# Reading a minibinder interface on a flavin reductase domain protein

The target is an FMN-binding flavin reductase domain protein from Frankiaceae: MTVSQATGPITDASLFTAVLSHFASGITVISSTSDGRPVGLTCQSFFSLSLDPPMVAFSVARTSTSFAAIRRAGDFVVNVLSAEQRDVSSAMARSGTDKWADVRWERGTITGHPVIEETLAYLECRIAAEYDGGDHVIVTAHVLGLGHATHETARPLLFYRSSYHGLADHARA

The starting design is a 70-residue minibinder: MDVDLDDIDAVVEAAREVLAAGDDSEASDEEIEALIEELRDGANQSTQNMGYMYRDLARKLEELLRRRRR

Predicted starting complex, target first:
Amino acid sequence: MTVSQATGPITDASLFTAVLSHFASGITVISSTSDGRPVGLTCQSFFSLSLDPPMVAFSVARTSTSFAAIRRAGDFVVNVLSAEQRDVSSAMARSGTDKWADVRWERGTITGHPVIEETLAYLECRIAAEYDGGDHVIVTAHVLGLGHATHETARPLLFYRSSYHGLADHARA
Amino acid sequence: MDVDLDDIDAVVEAAREVLAAGDDSEASDEEIEALIEELRDGANQSTQNMGYMYRDLARKLEELLRRRRR
């Protein structure tokens, strides 16, 4: 087994990306509404922050126009994607054009923002604060409401080693 | 090179193909510039390692263009 390593200041973006790609994650879409239209971005950086009060967090690029719209709305939905929703992830990872054209969603009962259909889970949230994170901001939020899929084994959409993955079969209990 | 620029997954595949071919790639400079633009947009509309991947591909394509123009 060989391991790539760095021995000085970290200035090699490819090495930084390669090292961090070993930390697998789920994928979410952060959704909201701007001028009566849905907006959203693909978000790998989602995590739970607090149980009491219930809070979550994510980071987002300072240059995201979708986040500028989400900030103005002040609230949003976190949509936890299933293994069948790679197309949704890819659609939201771009700006411009009607990226929602092939995405089915319903208005959330609390925020009115898009709750994407067929996701594993969703959380309706209100922004609490923003913090500096270099070329990103860290957003914290209060959870206003939530839900999850109750049918049998929906599986997560995962990102690992710069590629989409799903869970392997036969994880026995 | 016939790439649906509205499909970031197709853009990533095309970028990887161009980089794998390197100097042998038949993609025009204009086609490569279009891929770069879409990858930078993807980086701005995604987070963490997905965003980093798009940005890294864009940077490598920029380097390829610089080599061609010498």
């Amino acid at each position: 087994m060989t391991v790539s390593q760095a021995t000085g200041p970290i200035t090699d973006a490819s090495l930084f990306t390669a090292v961090l790609s070993h930390f697998a994650s789920g994928i979410t879409v952060i959704s909201s509404t701007s001028d009566g239209r849905p907006v959203g971005l693909t978000c790998q950086s989602f995590f739970s922050l607090s149980l009491d009060p219930p809070m979550v967090a994510f980071s987002v690029a300072r240059t995201s126009t979708s986040f500028a719209a989400i900030r103005r709305a002040g609230d949003f939905v976190v949509n936890v994607l299933s293994a069948e929703q790679r197309d949704v992830s890819s659609a939201m990872a771009r700006s411009g054009t009607d990226k929602w054209a092939d995405v089915r969603w319903e208005r959330g009962t609390i925020t009115g923002h898009p709750v994407i259909e067929e996701t594993l889970a969703y959380l309706e949230c209100r922004i609490a604060a923003e913090y500096d994170g270099g070329d990103h901001v860290i957003v914290t939020a209060h959870v206003l409401g939530l839900g999850h899929a109750t049918h049998e084994t929906a599986r997560p959409l995962l990102f690992y080693r710069s590629s989409y993955h799903g869970l392997a079969d036969h994880a026995r209990a | 090179m016939d790439v649906d620029l509205d499909d970031i997954d197709a853009v990533v595949e095309a970028a990887r193909e161009v980089l794998a071919a390197g100097d042998d790639s038949e993609a025009s400079d204009e086609e490569i510039e279009a891929l770069i633009e879409e990858l930078r947009d993807g980086a701005n509309q995604s987070t963490q390692n997905m965003g980093y991947m798009y940005r890294d591909l864009a940077r490598k394509l920029e380097e390829l263009l610089r080599r061609r123009r010498r």

The site spans a target strand and loop (L41 to S45), a polar stretch (T63 to S66), the region from R86 to K99, and nonpolar surfaces around L20 and F159. All structures and effects here are computed, with no experimental confirmation.

Each variant is compared with the baseline, the best design so far. Substitutions and numbered positions refer to the binder; named residues are the target's unless marked otherwise.

## L to H at position 5, R to M at position 55

Binder L5 has no stable contact, while binder R55 forms a salt bridge with D135. Predicted binding is essentially unchanged. Neither replacement engages the target, so that bridge appears dispensable.

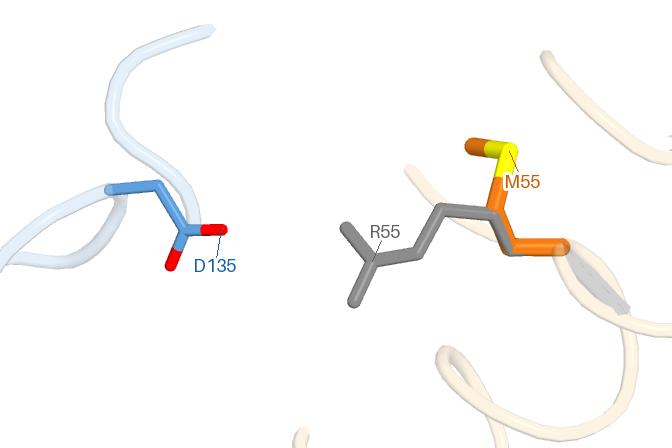
R to M at position 55 beside target D135, with the old side chain gray, the new orange and target residues blue. Each close-up shows one of several predicted models, with close polar atoms joined by dashes; the text follows the consensus of the predictions, so the two can differ.

## L to Q at position 5, M to S at position 50, R to Q at position 59

Position 5 is free, binder M50 rests against T42, F159 and Y164, and binder R59 hydrogen-bonds to S14. The variant underperforms in silico. Its placement is too uncertain to read contacts, though losing methionine's nonpolar bulk is a plausible cause.

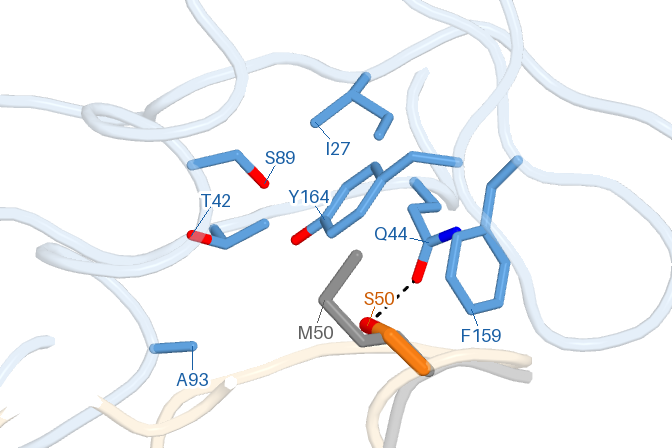
M to S at position 50, with target T42, F159 and Y164.

## Q to D at position 45, T to S at position 47, Q to G at position 48

Binder Q45, ending helix 2, hydrogen-bonds to T65 and S66. It and binder T47 pair backbones with T42, while binder Q48 lies against Q44 and S45. Predicted affinity increases, and all three substitutions enter the baseline.

The aspartate forms a salt bridge with K99 and hydrogen-bonds to S64 and S66. The serine adds a bond to S45, and the glycine makes little contact. Charge pairing may explain the gain, but no substitution is isolated.

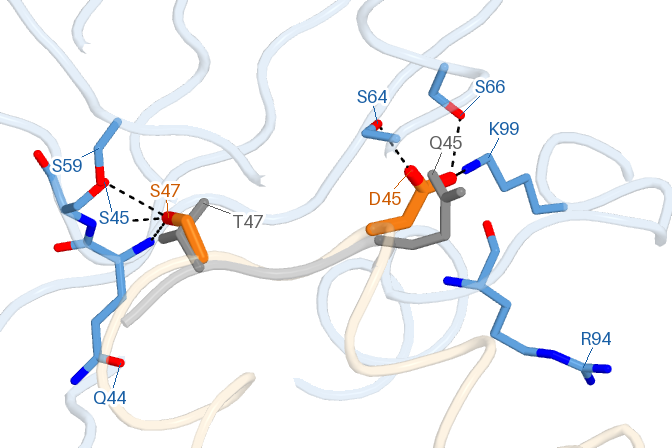
Q to D at position 45 and T to S at position 47, with target S45, S64, S66 and K99.

## E to A at position 38, N to L at position 49, M to Y at position 53

Binder E38 pairs with R94; in helix 3, binder N49 touches S21 and Q44, and binder M53 touches S162. Predicted affinity holds level. The leucine reaches L20 and F159 and the tyrosine stays against S162, perhaps offsetting the lost salt bridge.

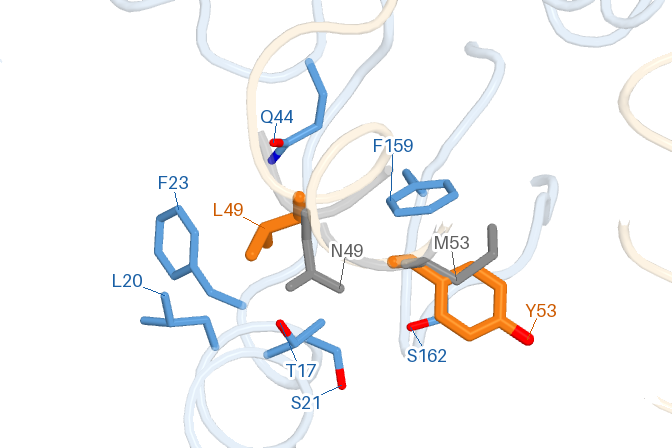
N to L at position 49 and M to Y at position 53, with target L20, F159 and S162.

## L to P at position 5, N to I at position 49, M to S at position 50

Binder L5 now bonds to R94 through its backbone, binder N49 meets S21, and binder M50 nestles among I27, T42, F159 and Y164. These changes are predicted to impair binding. The proline keeps its bond and the isoleucine adds L20, but the serine retains only F159 from that cluster, again suggesting a need for bulk.

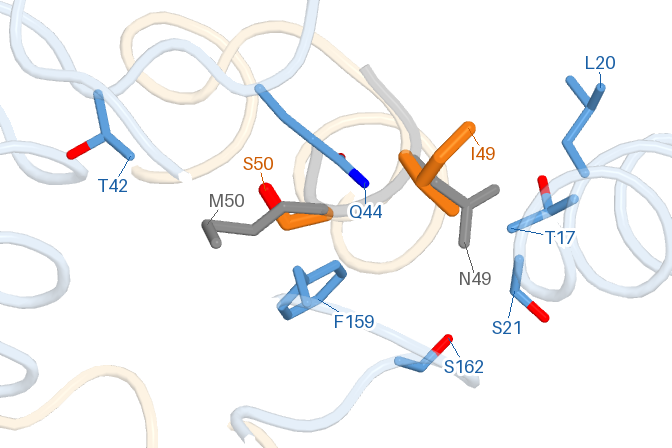
N to I at position 49 and M to S at position 50, with target L20, T42 and F159.

## D to A at position 6, I to L at position 8, D to H at position 56

Binder D6 pairs with R94, binder I8 touches S90, and binder D56 hydrogen-bonds to S14. Predicted binding hardly moves. The histidine preserves the S14 bond, while the other two contacts fade, suggesting they are peripheral.

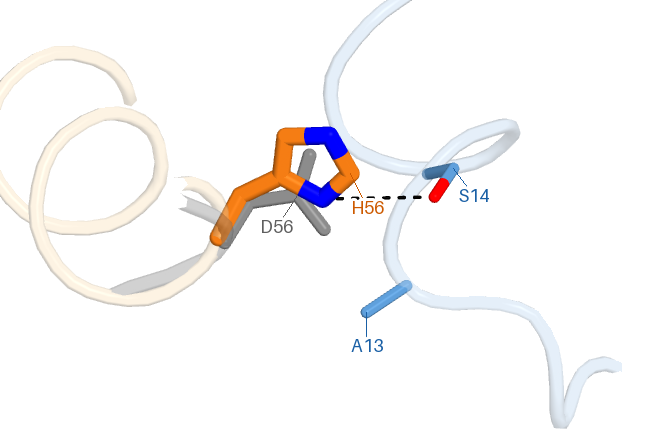
D to H at position 56, with target A13 and S14.

## E to A at position 38, S to D at position 47, N to I at position 49

Binder E38 pairs with R94, binder S47 bonds along T42, Q44 and S45, and binder N49 touches S21. The combination is computed to be unfavorable. Position 47 loses its backbone pairing with T42, possibly because a carboxylate fits poorly here. The isoleucine, common to this setback and the earlier one, may also contribute.

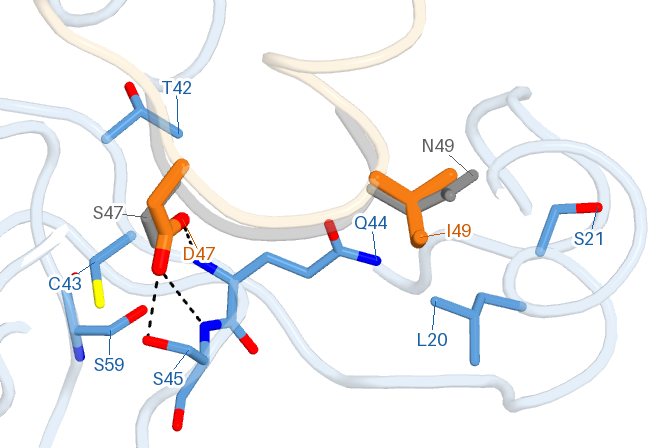
S to D at position 47 and N to I at position 49, with target L20, T42 and S45.

## D to A at position 41, D to E at position 45, S to L at position 47

Binder D41 hydrogen-bonds to S95, binder D45 pairs with K99, and binder S47 bonds to S45. Predicted affinity decreases. The glutamate keeps K99 and the leucine reaches L41 and V60, but side-chain bonds to S95 and S45 disappear, as do salt bridges elsewhere. These polar losses may outweigh the added packing.

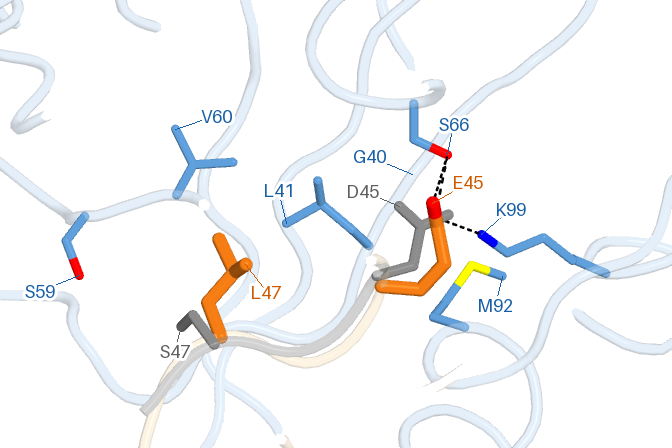
D to E at position 45 and S to L at position 47, with target L41, V60 and K99.

## D to H at position 45, S to H at position 46, M to Y at position 53

Binder D45 pairs with K99, binder S46 grazes T42 and A93, and binder M53 touches S162. Predicted binding is weaker. Position 46 gains packing and the tyrosine adds T17, but the K99 bridge is gone, a likely cost of removing the negative charge.

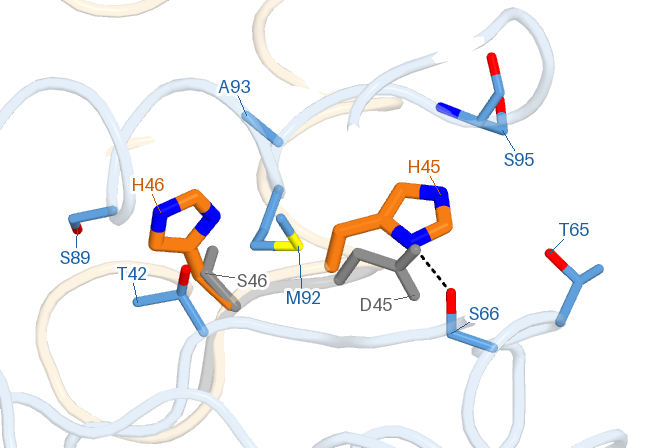
D to H at position 45 and S to H at position 46, with target T42, S66 and A93.

## D to Q at position 45, S to V at position 47, N to D at position 49

The original residues engage K99, S45 and S21, respectively. Predicted affinity falls sharply, and no reliable arrangement emerges. Losing both the acid and the hydroxyl could matter, but there are no contacts to confirm it.

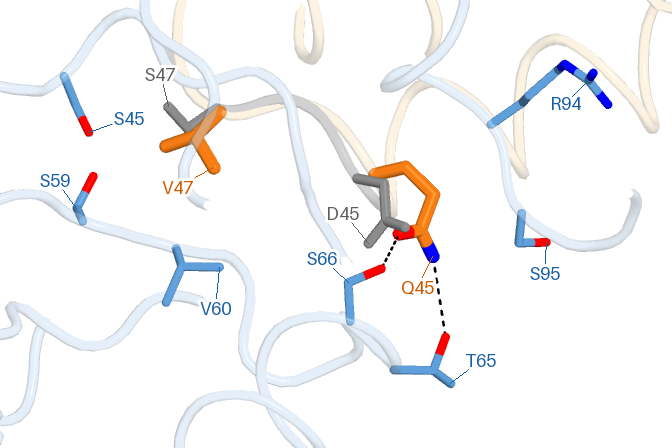
D to Q at position 45 and S to V at position 47, with target S45, S66 and R94.

## N to H at position 44, D to E at position 45, Y to F at position 52

Binder N44 bonds to T63 and S64, binder D45 to S64, S66 and K99, and binder Y52 covers F16, T17 and L20. This variant outperforms the baseline in silico and replaces it.

The histidine both bonds to and leans on T63. The longer glutamate keeps K99 and reaches the T65 backbone, while phenylalanine covers the same patch without a hydroxyl. Credit cannot be divided, but glutamate's earlier setback may have come from the accompanying substitutions.

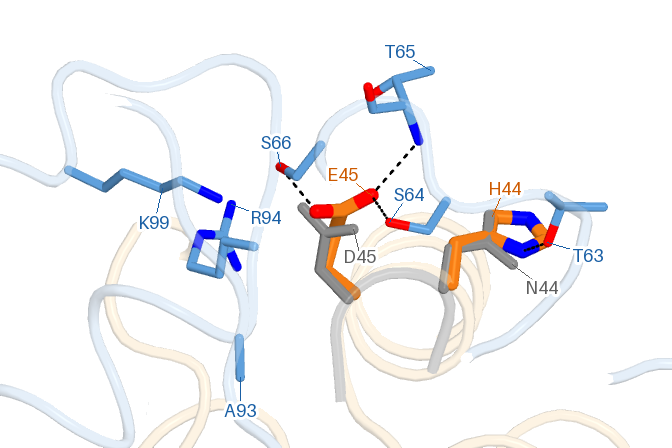
D to E at position 45 and N to H at position 44, with target T63, T65 and K99.

## D to N at position 41, E to D at position 45, F to W at position 52

Binder D41 meets R94 and S95, binder E45 spans S64 to S66 and K99, and binder F52 covers the L20 patch. The set is predicted to impair binding. The tryptophan keeps that patch, but the asparagine loses R94, the aspartate loses T65, and binder H44 leaves T63. Both charge and reach may matter.

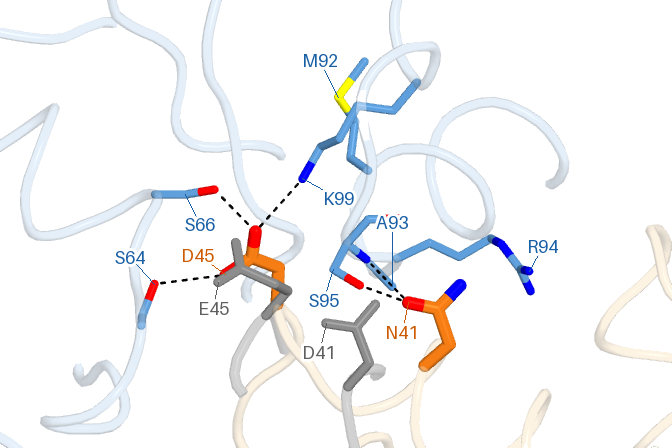
E to D at position 45 and D to N at position 41, with target R94, S95 and K99.

## E to I at position 45, F to L at position 52, R to F at position 59

Binder E45 holds its polar network, binder F52 contacts F16, T17 and L20, and binder R59 bonds to S14. Predicted binding is far weaker. The leucine keeps its neighbors and position 59 disengages. The isoleucine touches L41 and A93 but forfeits every hydrogen bond and the K99 bridge, probably the main damage.

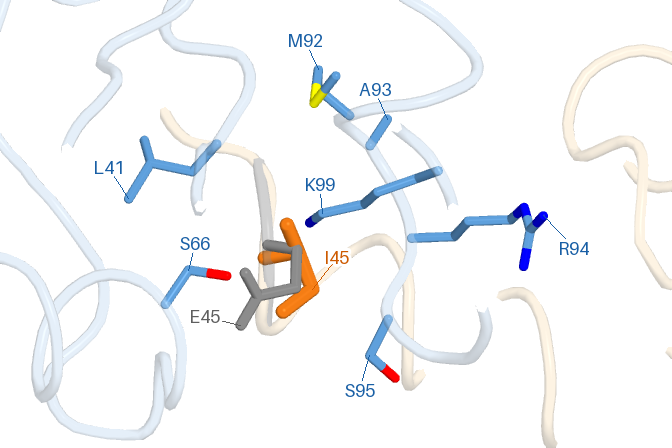
E to I at position 45, with target L41, S66 and K99.

## D to T at position 9, S to W at position 46

In helix 1, binder D9 pairs with R86 and bonds to S90; binder S46 makes only glancing contact. The pair is computed to be strongly unfavorable. The threonine loses both interactions. The tryptophan reaches I27, F159 and Y164, perhaps crowding the surface that binder M50 uses. More contact need not mean a better fit.

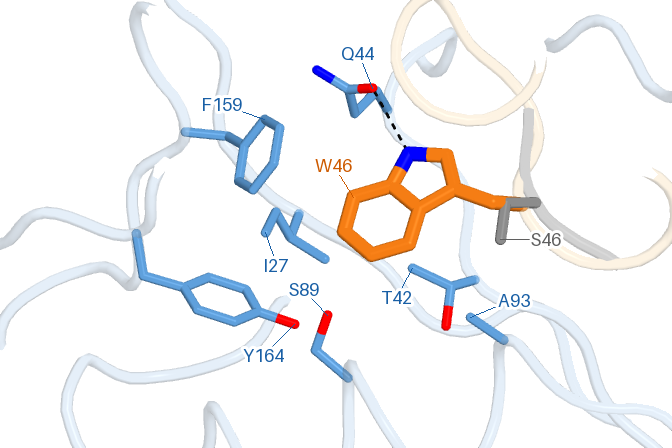
S to W at position 46, with target I27, F159 and Y164.

## S to M at position 47, D to E at position 56

Binder S47 bonds along T42 to S45, and binder D56 to S14. The variant performs like the baseline in silico. The glutamate retains S14. The methionine keeps the T42 pairing and extends toward L41, V60 and A61, its flexibility perhaps letting packing compensate for lost hydrogen bonds.

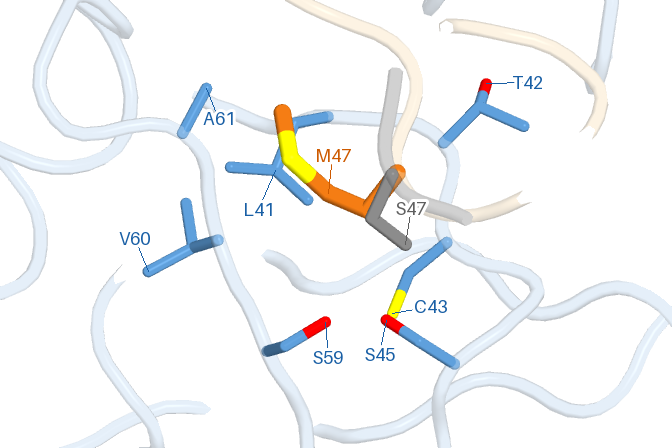
S to M at position 47, with target L41, T42 and V60.

## A to G at position 43, G to S at position 51

Binder A43 brushes A61, and binder G51 has no lasting contact. Together the substitutions are predicted to improve binding, and both are kept. The serine only skims H136, but binder G48 gains a backbone bond to H136 and binder E45 a bond to T65. A subtle repositioning may be responsible.

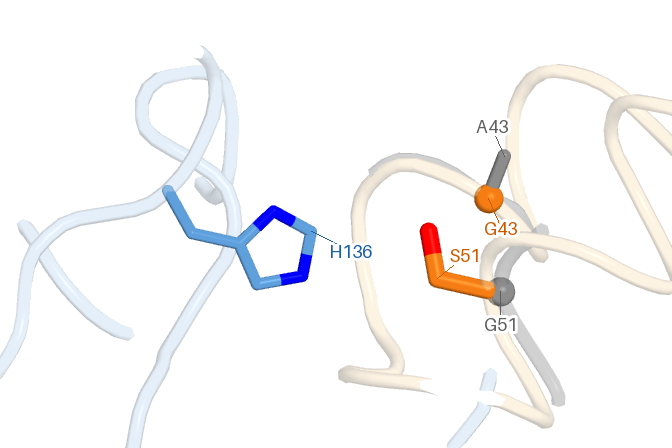
A to G at position 43 and G to S at position 51, with target H136.

## What this target wants from a binder

That last variant is the best overall, with a confidently modelled interface and much stronger predicted binding than the start: MDVDLDDIDAVVEAAREVLAAGDDSEASDEEIEALIEELRDGGHESSGNMSFMYRDLARKLEELLRRRRR

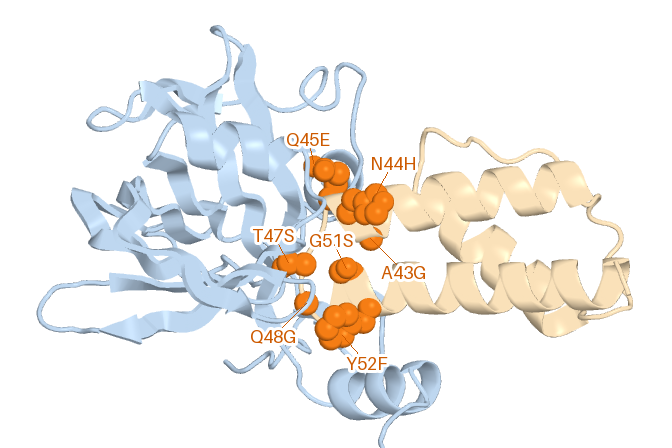
The final complex, target pale blue and binder pale orange, with side chains that differ from the start as orange spheres.

The predictions favor an acid at position 45, glutamate in the best design, facing K99 and S64 to S66, with backbone pairing to T42 from positions 45 and 47. Serine suits position 47, and methionine is tolerated. They also favor methionine at position 50 against I27, F159 and Y164, phenylalanine at 52 over F16 and L20, histidine at 44 beside T63, and aspartates at 9 and 41 for R86 and S95. Small residues at 43, 46, 48 and 51 complete the fit, while positions 6, 55 and 56 appear forgiving.

The predictions disfavor removing the charge at 45, shrinking 50, enlarging 46, and placing aspartate, leucine or valine at 47 or isoleucine at 49. Since substitutions always came in groups, each preference remains an inference.